Mutating a minibinder against a Meliponini NPC2-like protein

This site on the NPC2-like protein of Meliponini poses a mixed chemical problem: a strand edge offers backbone hydrogen bonds, aliphatic side chains form a greasy face beside it, and polar and charged groups line the rim. The binder is an 80-residue miniprotein.

Target sequence: MSKTVCELIPNTNTTIKIGFTIDKDVSKVTAVVHGIIMNISIPFPLPNPNACETADSGIQCPLKKGDTLYYKNTLTVLKSYPKVNVIVKWQLKDENNEDIICVLIPSRIK

Starting binder: MRFKIYFITKGDEEPLLIVADNGYEIKIYRVKGENYREIPLSELENPELYEEAKKDFEKYKEYYESKGYKVIPIEVEIEN

Predicted starting complex, target first:
Amino acid sequence: MSKTVCELIPNTNTTIKIGFTIDKDVSKVTAVVHGIIMNISIPFPLPNPNACETADSGIQCPLKKGDTLYYKNTLTVLKSYPKVNVIVKWQLKDENNEDIICVLIPSRIK
Amino acid sequence: MRFKIYFITKGDEEPLLIVADNGYEIKIYRVKGENYREIPLSELENPELYEEAKKDFEKYKEYYESKGYKVIPIEVEIEN
Repeated sequence: MSKTVCELIPNTNTTIKIGFTIDKDVSKVTAVVHGIIMNISIPFPLPNPNACETADSGIQCPLKKGDTLYYKNTLTVLKSYPKVNVIVKWQLKDENNEDIICVLIPSRIK
Repeated sequence: MRFKIYFITKGDEEPLLIVADNGYEIKIYRVKGENYREIPLSELENPELYEEAKKDFEKYKEYYESKGYKVIPIEVEIEN
């Protein structure tokens, strides 16, 4: 059966790890997260959006083209979040606010 | 849970994401501004590629690179 729907459990932490090879030199990495519910994109503010300055993020700037990276962060699923299907959009953006990568994570808040 | 994504770009075109788990299911999304659109199988230009990519996800990479796209393979792991 499909494993592409991630279940997000209220009152728990969910750790995401994103591995990729960067295709350009980058001096800054900013994480930006949105929850998309019924075609409405809702920002999910992170307490630690600057990956370069986040301990254990797996990102140490500057980054060189060809570096293989394993970005890591933790999302706390609050009990107040609605219990709906959501697409979590997780972007890593460079110093020009252009995407380094973008992932979409089909999810369900239980 | 683990899955693989191809993040596929070319110039100013809206990016395409191809999402696979374990090689059994593939979902295709077009990123549209702050949102997305899922591309159903009936809209695929090459549906034979979809069936081949279930068995060998690298077929998507080869196809899009042959068309001049930049393809970034991404491994995603999620733990609760």

Binder strand 5 initially pairs with target Thr15, Lys17 and Gly19, while strands 1 and 2 cover target Ile101 through Ile105. All structures and binding outcomes here are computed, not measured. Each step mutates the baseline, the best binder so far, and its mutations are dropped unless noted.

Step 1. Checked in silico, Ile74Leu with Glu79Ala looks like a large downgrade. In the baseline, Ile74 rests on target Ile101 and Val103, and Glu79 forms a salt bridge with target Lys17. The variant cannot be placed reliably, so its contacts are unknown and neither strand 5 mutation can be singled out.

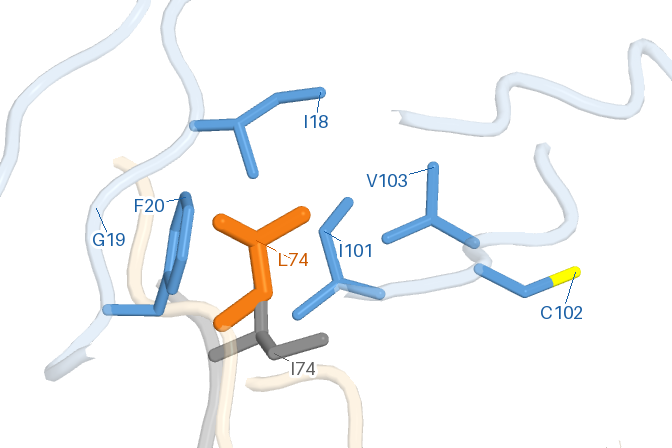
Ile74Leu laid onto the baseline pose, with the old side chain gray, the new one orange and target residues, including Ile101 and Val103, blue. Each close-up shows one of several predicted models, with close polar atoms joined by dashes; only those that persist from model to model count as bonds in the text.

Step 2. The short version for Thr9Arg with Tyr24Gly: likely much better binding. On strand 1, Thr9 has no lasting contact, whereas the long, cationic Arg9 forms a salt bridge with target Asp23 and a hydrogen bond to the backbone of target Asp99. Position 24 has no steady partner before or after, so arginine is the likelier cause, though it is not tested alone. Both mutations enter the baseline.

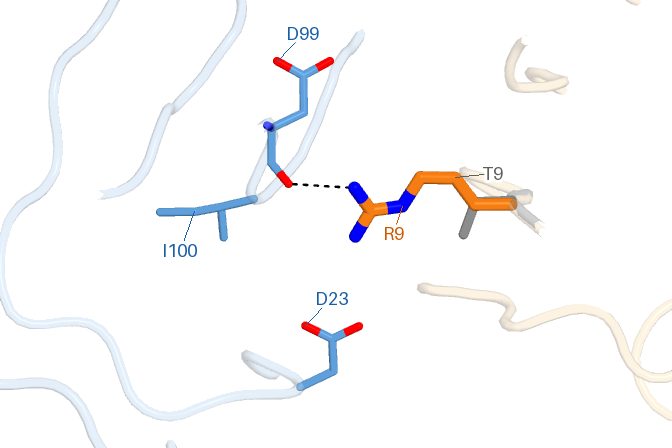
Thr9Arg with target Asp23, Asp99 and Ile100.

Step 3. In terms of predicted binding, Arg9Gln with Glu75Phe is a setback from the baseline. Neutral Gln9 loses both of arginine's links, while Phe75 keeps the backbone bond to target Gly19. This supports a role for positive charge at position 9.

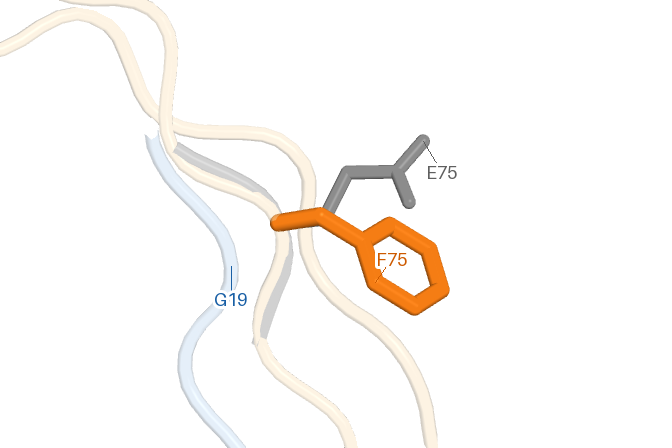
Glu75Phe with target Gly19.

Step 4. Think of Glu34Ser with Glu75Pro as a large downgrade to modelled binding. Loop residue 34 keeps its backbone bond to target Lys89 but loses the one to Ser41. Pro75 still bonds to target Gly19, yet binder Val76 leaves target Val103. Proline may strain the pairing strand, although the loop mutation could contribute.

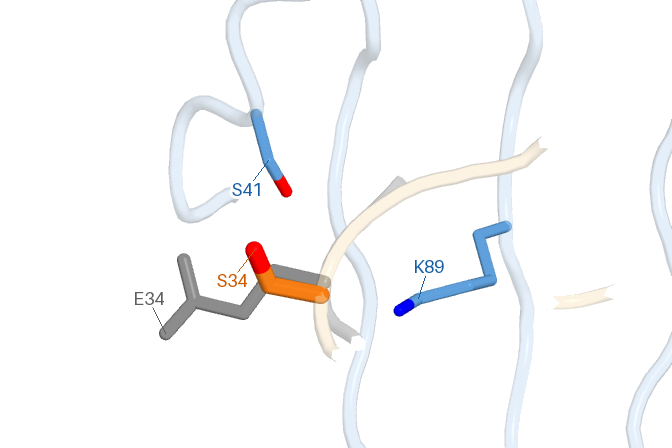
Glu34Ser with target Ser41 and Lys89.

Step 5. The binder bearing Asp21Ser and Lys27Arg is predicted to stick better than the baseline. On strand 3, Lys27 makes a hydrogen bond to target Thr4; Arg27 keeps it, also bonds to that residue's backbone, and lies against target Thr4 and Pro106. Ser21 touches Thr4 as aspartate does, and binder Phe3 gains target Cys6 and Pro106. Arginine's broad donor group plausibly suits this rim, but the credit belongs to the pair, and both are carried forward.

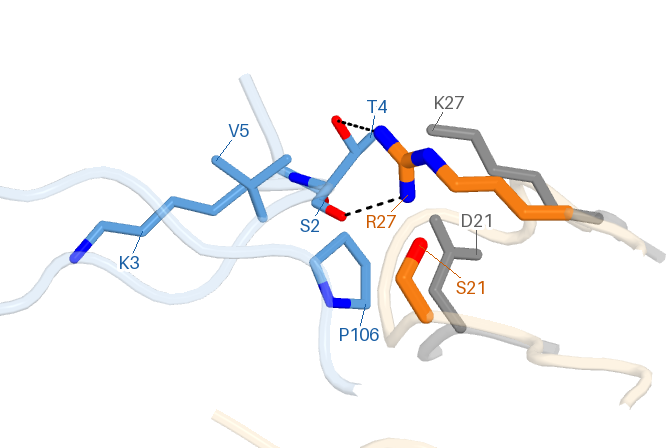
Lys27Arg and Asp21Ser with target Lys3, Thr4 and Pro106.

Step 6. Here is what Ile78Val with Glu79Ser does: it leaves predicted affinity about unchanged. The shorter Val78 keeps target Cys6 but loses Ile105. Ser79 gives up the salt bridge to target Lys17 while preserving the backbone bond to target Thr15, suggesting that this bridge is dispensable.

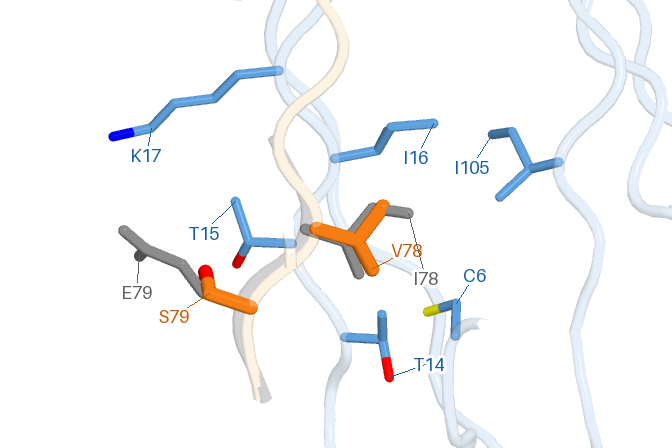
Ile78Val and Glu79Ser with target Cys6, Thr15, Lys17 and Ile105.

Step 7. Checked by computation, Phe7Tyr with Leu17Asp looks like a severe downgrade. Tyr7 retains its packing and adds a hydrogen bond to the backbone of target Cys102. On strand 2, however, Leu17 covers target Cys102, Val103 and Leu104, and Asp17 holds none of them. A carboxylate facing this greasy patch is the probable cost.

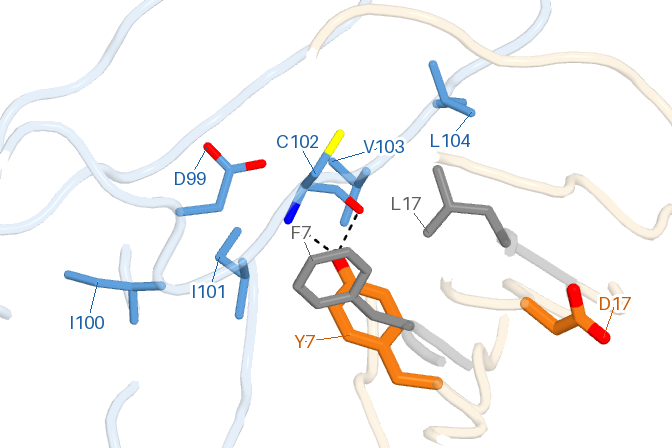
Phe7Tyr and Leu17Asp with target Ile101 through Leu104.

Step 8. The short version for Gly11Pro with Glu34Asp: likely no change in binding. Loop position 11 has no regular target partner in either form. Asp34 reproduces the backbone bonds to target Ser41 and Lys89, which apparently do not need glutamate's length.

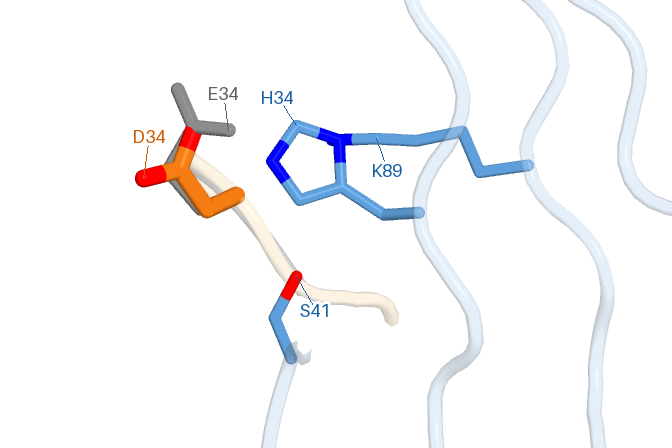
Glu34Asp with target His34, Ser41 and Lys89.

Step 9. For computed binding, Glu34Asp with Glu75Thr is neither a gain nor a loss. The loop bonds persist and Thr75 still pairs with target Gly19, though binder Val76 loses target Ile18. Both mutated positions engage through backbone, which may explain the tolerance.

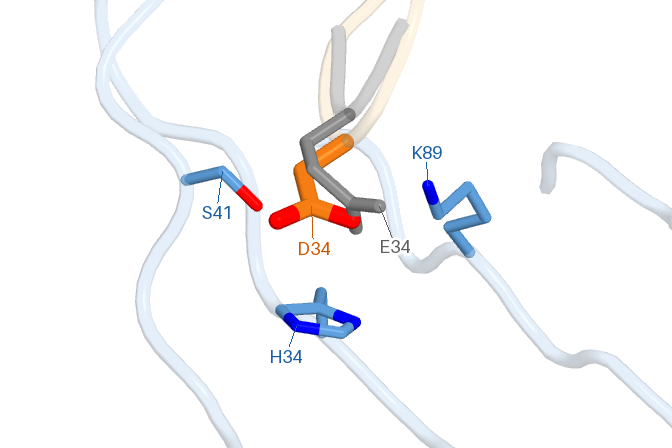
Glu34Asp beside target His34, Ser41 and Lys89.

Step 10. Think of Leu17Tyr with Asn80Glu as a major downgrade to predicted binding. Tyr17 keeps target Val103 and Leu104 and bonds to the latter's backbone, but loses Cys102, while binder Phe7 comes off target Ile101 and Cys102. The larger ring may crowd this patch. Residue 80 also trades a bond to the backbone of target Glu7 for a salt bridge with target Lys3.

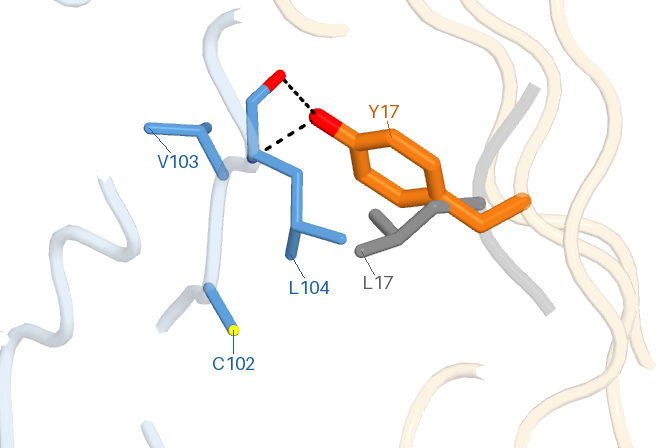
Leu17Tyr with target Cys102, Val103 and Leu104.

Step 11. The binder bearing Met1Val and Leu17Pro is expected to stick far less well than the baseline. Val1 keeps target Lys3 and Cys6 but loses Thr4 and Val5. Pro17 loses all of leucine's packing and, lacking an amide hydrogen, may disturb strand 2. Either mutation could contribute.

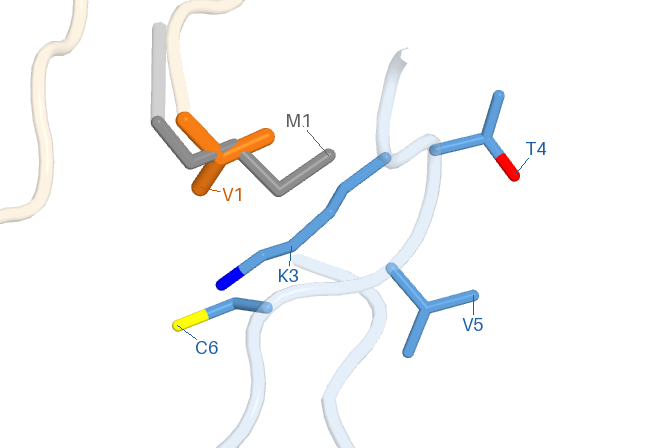
Met1Val with target Lys3 through Cys6.

Step 12. Here is what Val76Pro with Asn80Val does: it sharply lowers predicted affinity. Baseline Val76 nestles among target Ile16, Ile18, Val103 and Ile105, and Asn80 bonds to the backbone of target Glu7. No trustworthy arrangement emerges for the variant, so disruption of strand pairing by proline remains an inference.

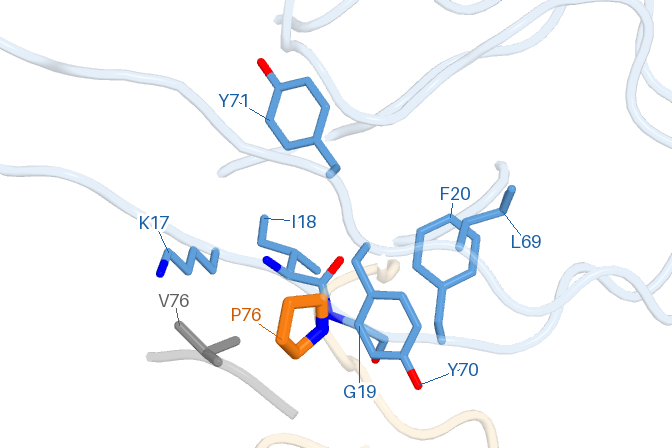
Val76Pro laid onto the baseline pose, with target Lys17 through Phe20.

Step 13. Checked in silico, Glu25Gln with Tyr36Thr looks like a wash. Gln25 touches target Thr4 without the former hydrogen bond. On strand 4, Thr36 keeps target Ile36 and Leu104 but loses Ile87, and binder Glu34 and Asn35 lose their hydrogen bonds to the target. This flank seems to contribute little.

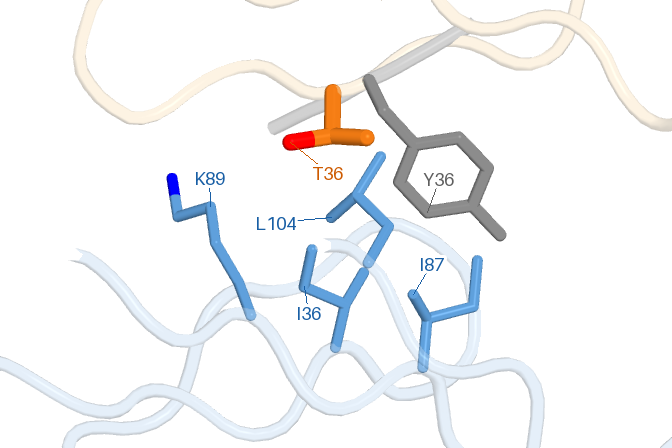
Tyr36Thr with target Ile36, Ile87 and Leu104.

Step 14. The short version for Ile72Val with Glu79Asp: likely similar binding. Either residue at 72 only grazes the target around Asp23 and Ile101. Asp79 keeps the backbone pairing with target Thr15 and loses the bridge to Lys17, again at no evident cost.

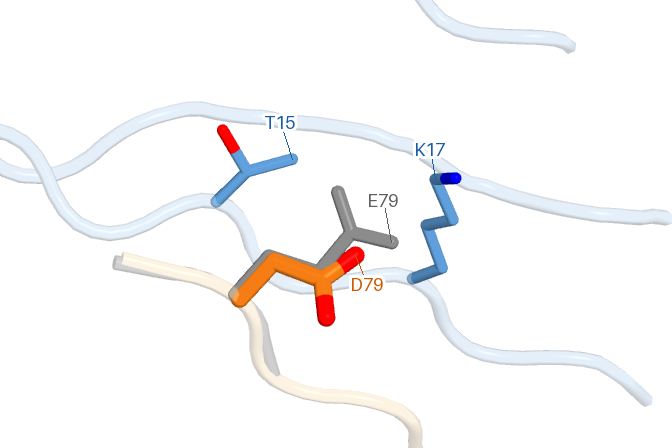
Glu79Asp with target Thr15 and Lys17.

Step 15. In terms of modelled binding, Glu34Lys with Glu75Thr is level with the baseline. Lys34 keeps the backbone bond to target Ser41 but not to Lys89, and Thr75 stays paired with target Gly19. Even charge reversal appears acceptable at this loop position.

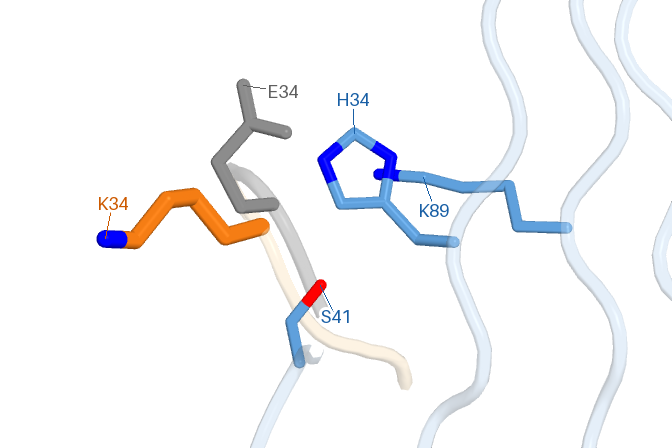
Glu34Lys with target His34, Ser41 and Lys89.

Step 16. Think of Val19Ile with Ser21Thr as a downgrade to expected binding. Ile19 presses on target Leu104, which valine only brushes, and Thr21 stays on target Thr4. However, binder Phe3 loses target Cys6 and Pro106, and binder Met1 loses target Lys3. Extra bulk on strand 2 may nudge strand 1 away.

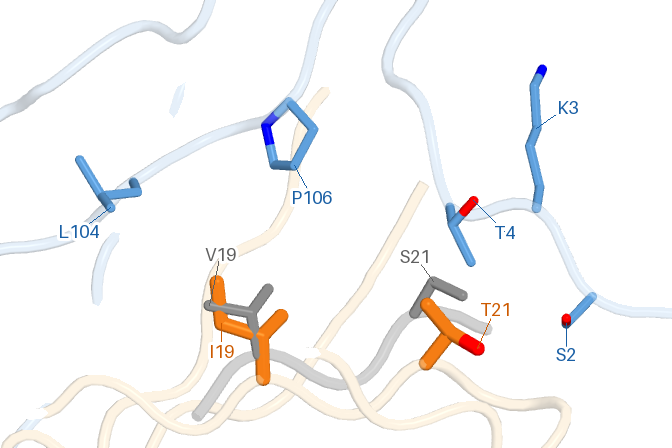
Ser21Thr and Val19Ile with target Thr4, Leu104 and Pro106.

Step 17. The binder bearing Met1Glu and Asn80Tyr is predicted to hold the target less well than the baseline. Glu1 gains a salt bridge with target Lys3 but gives up methionine's packing on Thr4, Val5 and Cys6. Tyr80 keeps the backbone bond and adds packing on target Cys6, Glu7 and Thr14. Losing methionine's nonpolar reach may outweigh these gains.

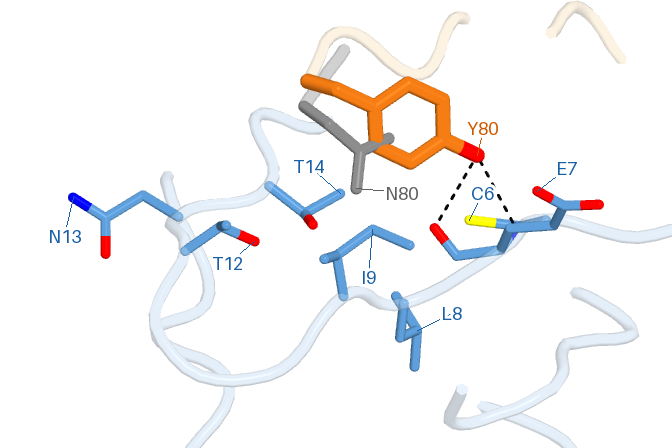
Asn80Tyr with target Cys6, Glu7 and Thr14.

Step 18. Here is what Arg27Gln with Asn80Trp does: it lowers computed affinity. Gln27 merely skims target Thr4 and Pro106, without arginine's hydrogen bonds. Trp80 leans on target Ile9 instead of bonding to the Glu7 backbone. Both positions lose polar anchors, so either may be responsible.

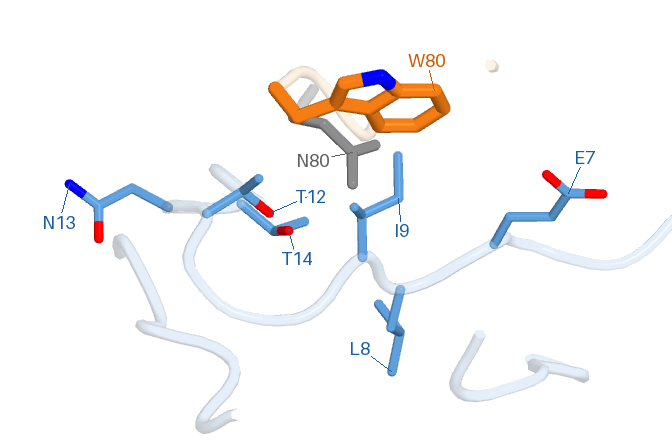
Asn80Trp with target Glu7, Ile9 and Thr14.

Step 19. Checked by computation, Glu25Gln with Lys70Asn looks like an even trade. Here Gln25 keeps both the packing and the hydrogen bond with target Thr4. Asn70 loses lysine's salt bridge to target Asp23, perhaps cheaply because binder Arg9 also pairs with that carboxylate.

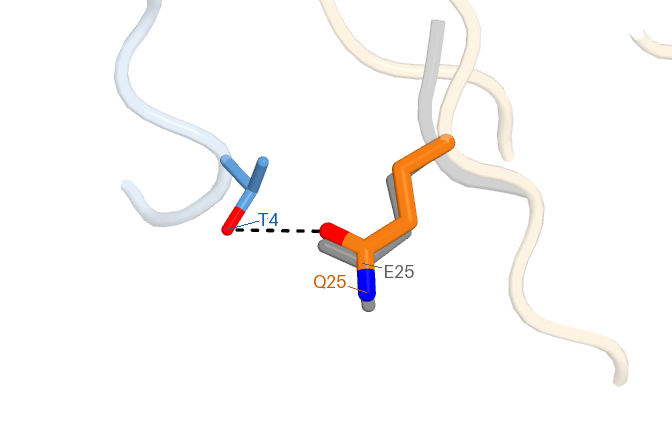
Glu25Gln with target Thr4.

The best design is the baseline from step 5, carrying Thr9Arg, Asp21Ser, Tyr24Gly and Lys27Arg. It is predicted to bind far better than the start, with a confidently modelled interface.

Final binder: MRFKIYFIRKGDEEPLLIVASNGGEIRIYRVKGENYREIPLSELENPELYEEAKKDFEKYKEYYESKGYKVIPIEVEIEN

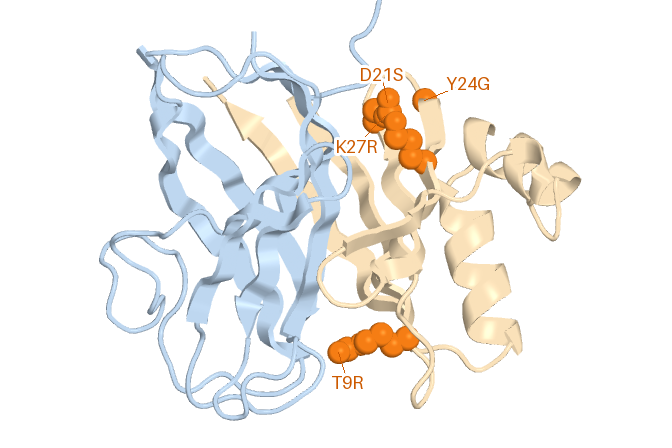
The final complex, target pale blue and binder pale orange, with side chains that differ from the start as orange spheres.

The predictions favor a snug hydrophobic center with an arginine at either rim. Binder Leu17, alongside Phe7, covers target Ile101 through Leu104, while Met1 and Phe3 cover the region around target Cys6. Arg9 reaches target Asp23 and the Asp99 backbone, and Arg27 engages target Thr4 and Pro106. Strand 5 pairs through the backbone of positions 75, 77 and 79, with branched aliphatic residues at 74, 76 and 78 facing the greasy surface. Binder positions 34, 36, 70 and 79 accept some variation.

Because the mutations come in pairs, individual blame is inferred. With that caveat, the predictions argue against proline in the interface strands, an acid or aromatic ring at 17, added bulk at 19 and 21, replacing Met1, and exchanging either arginine for glutamine. They also disfavor gaining a polar contact at the expense of hydrophobic packing.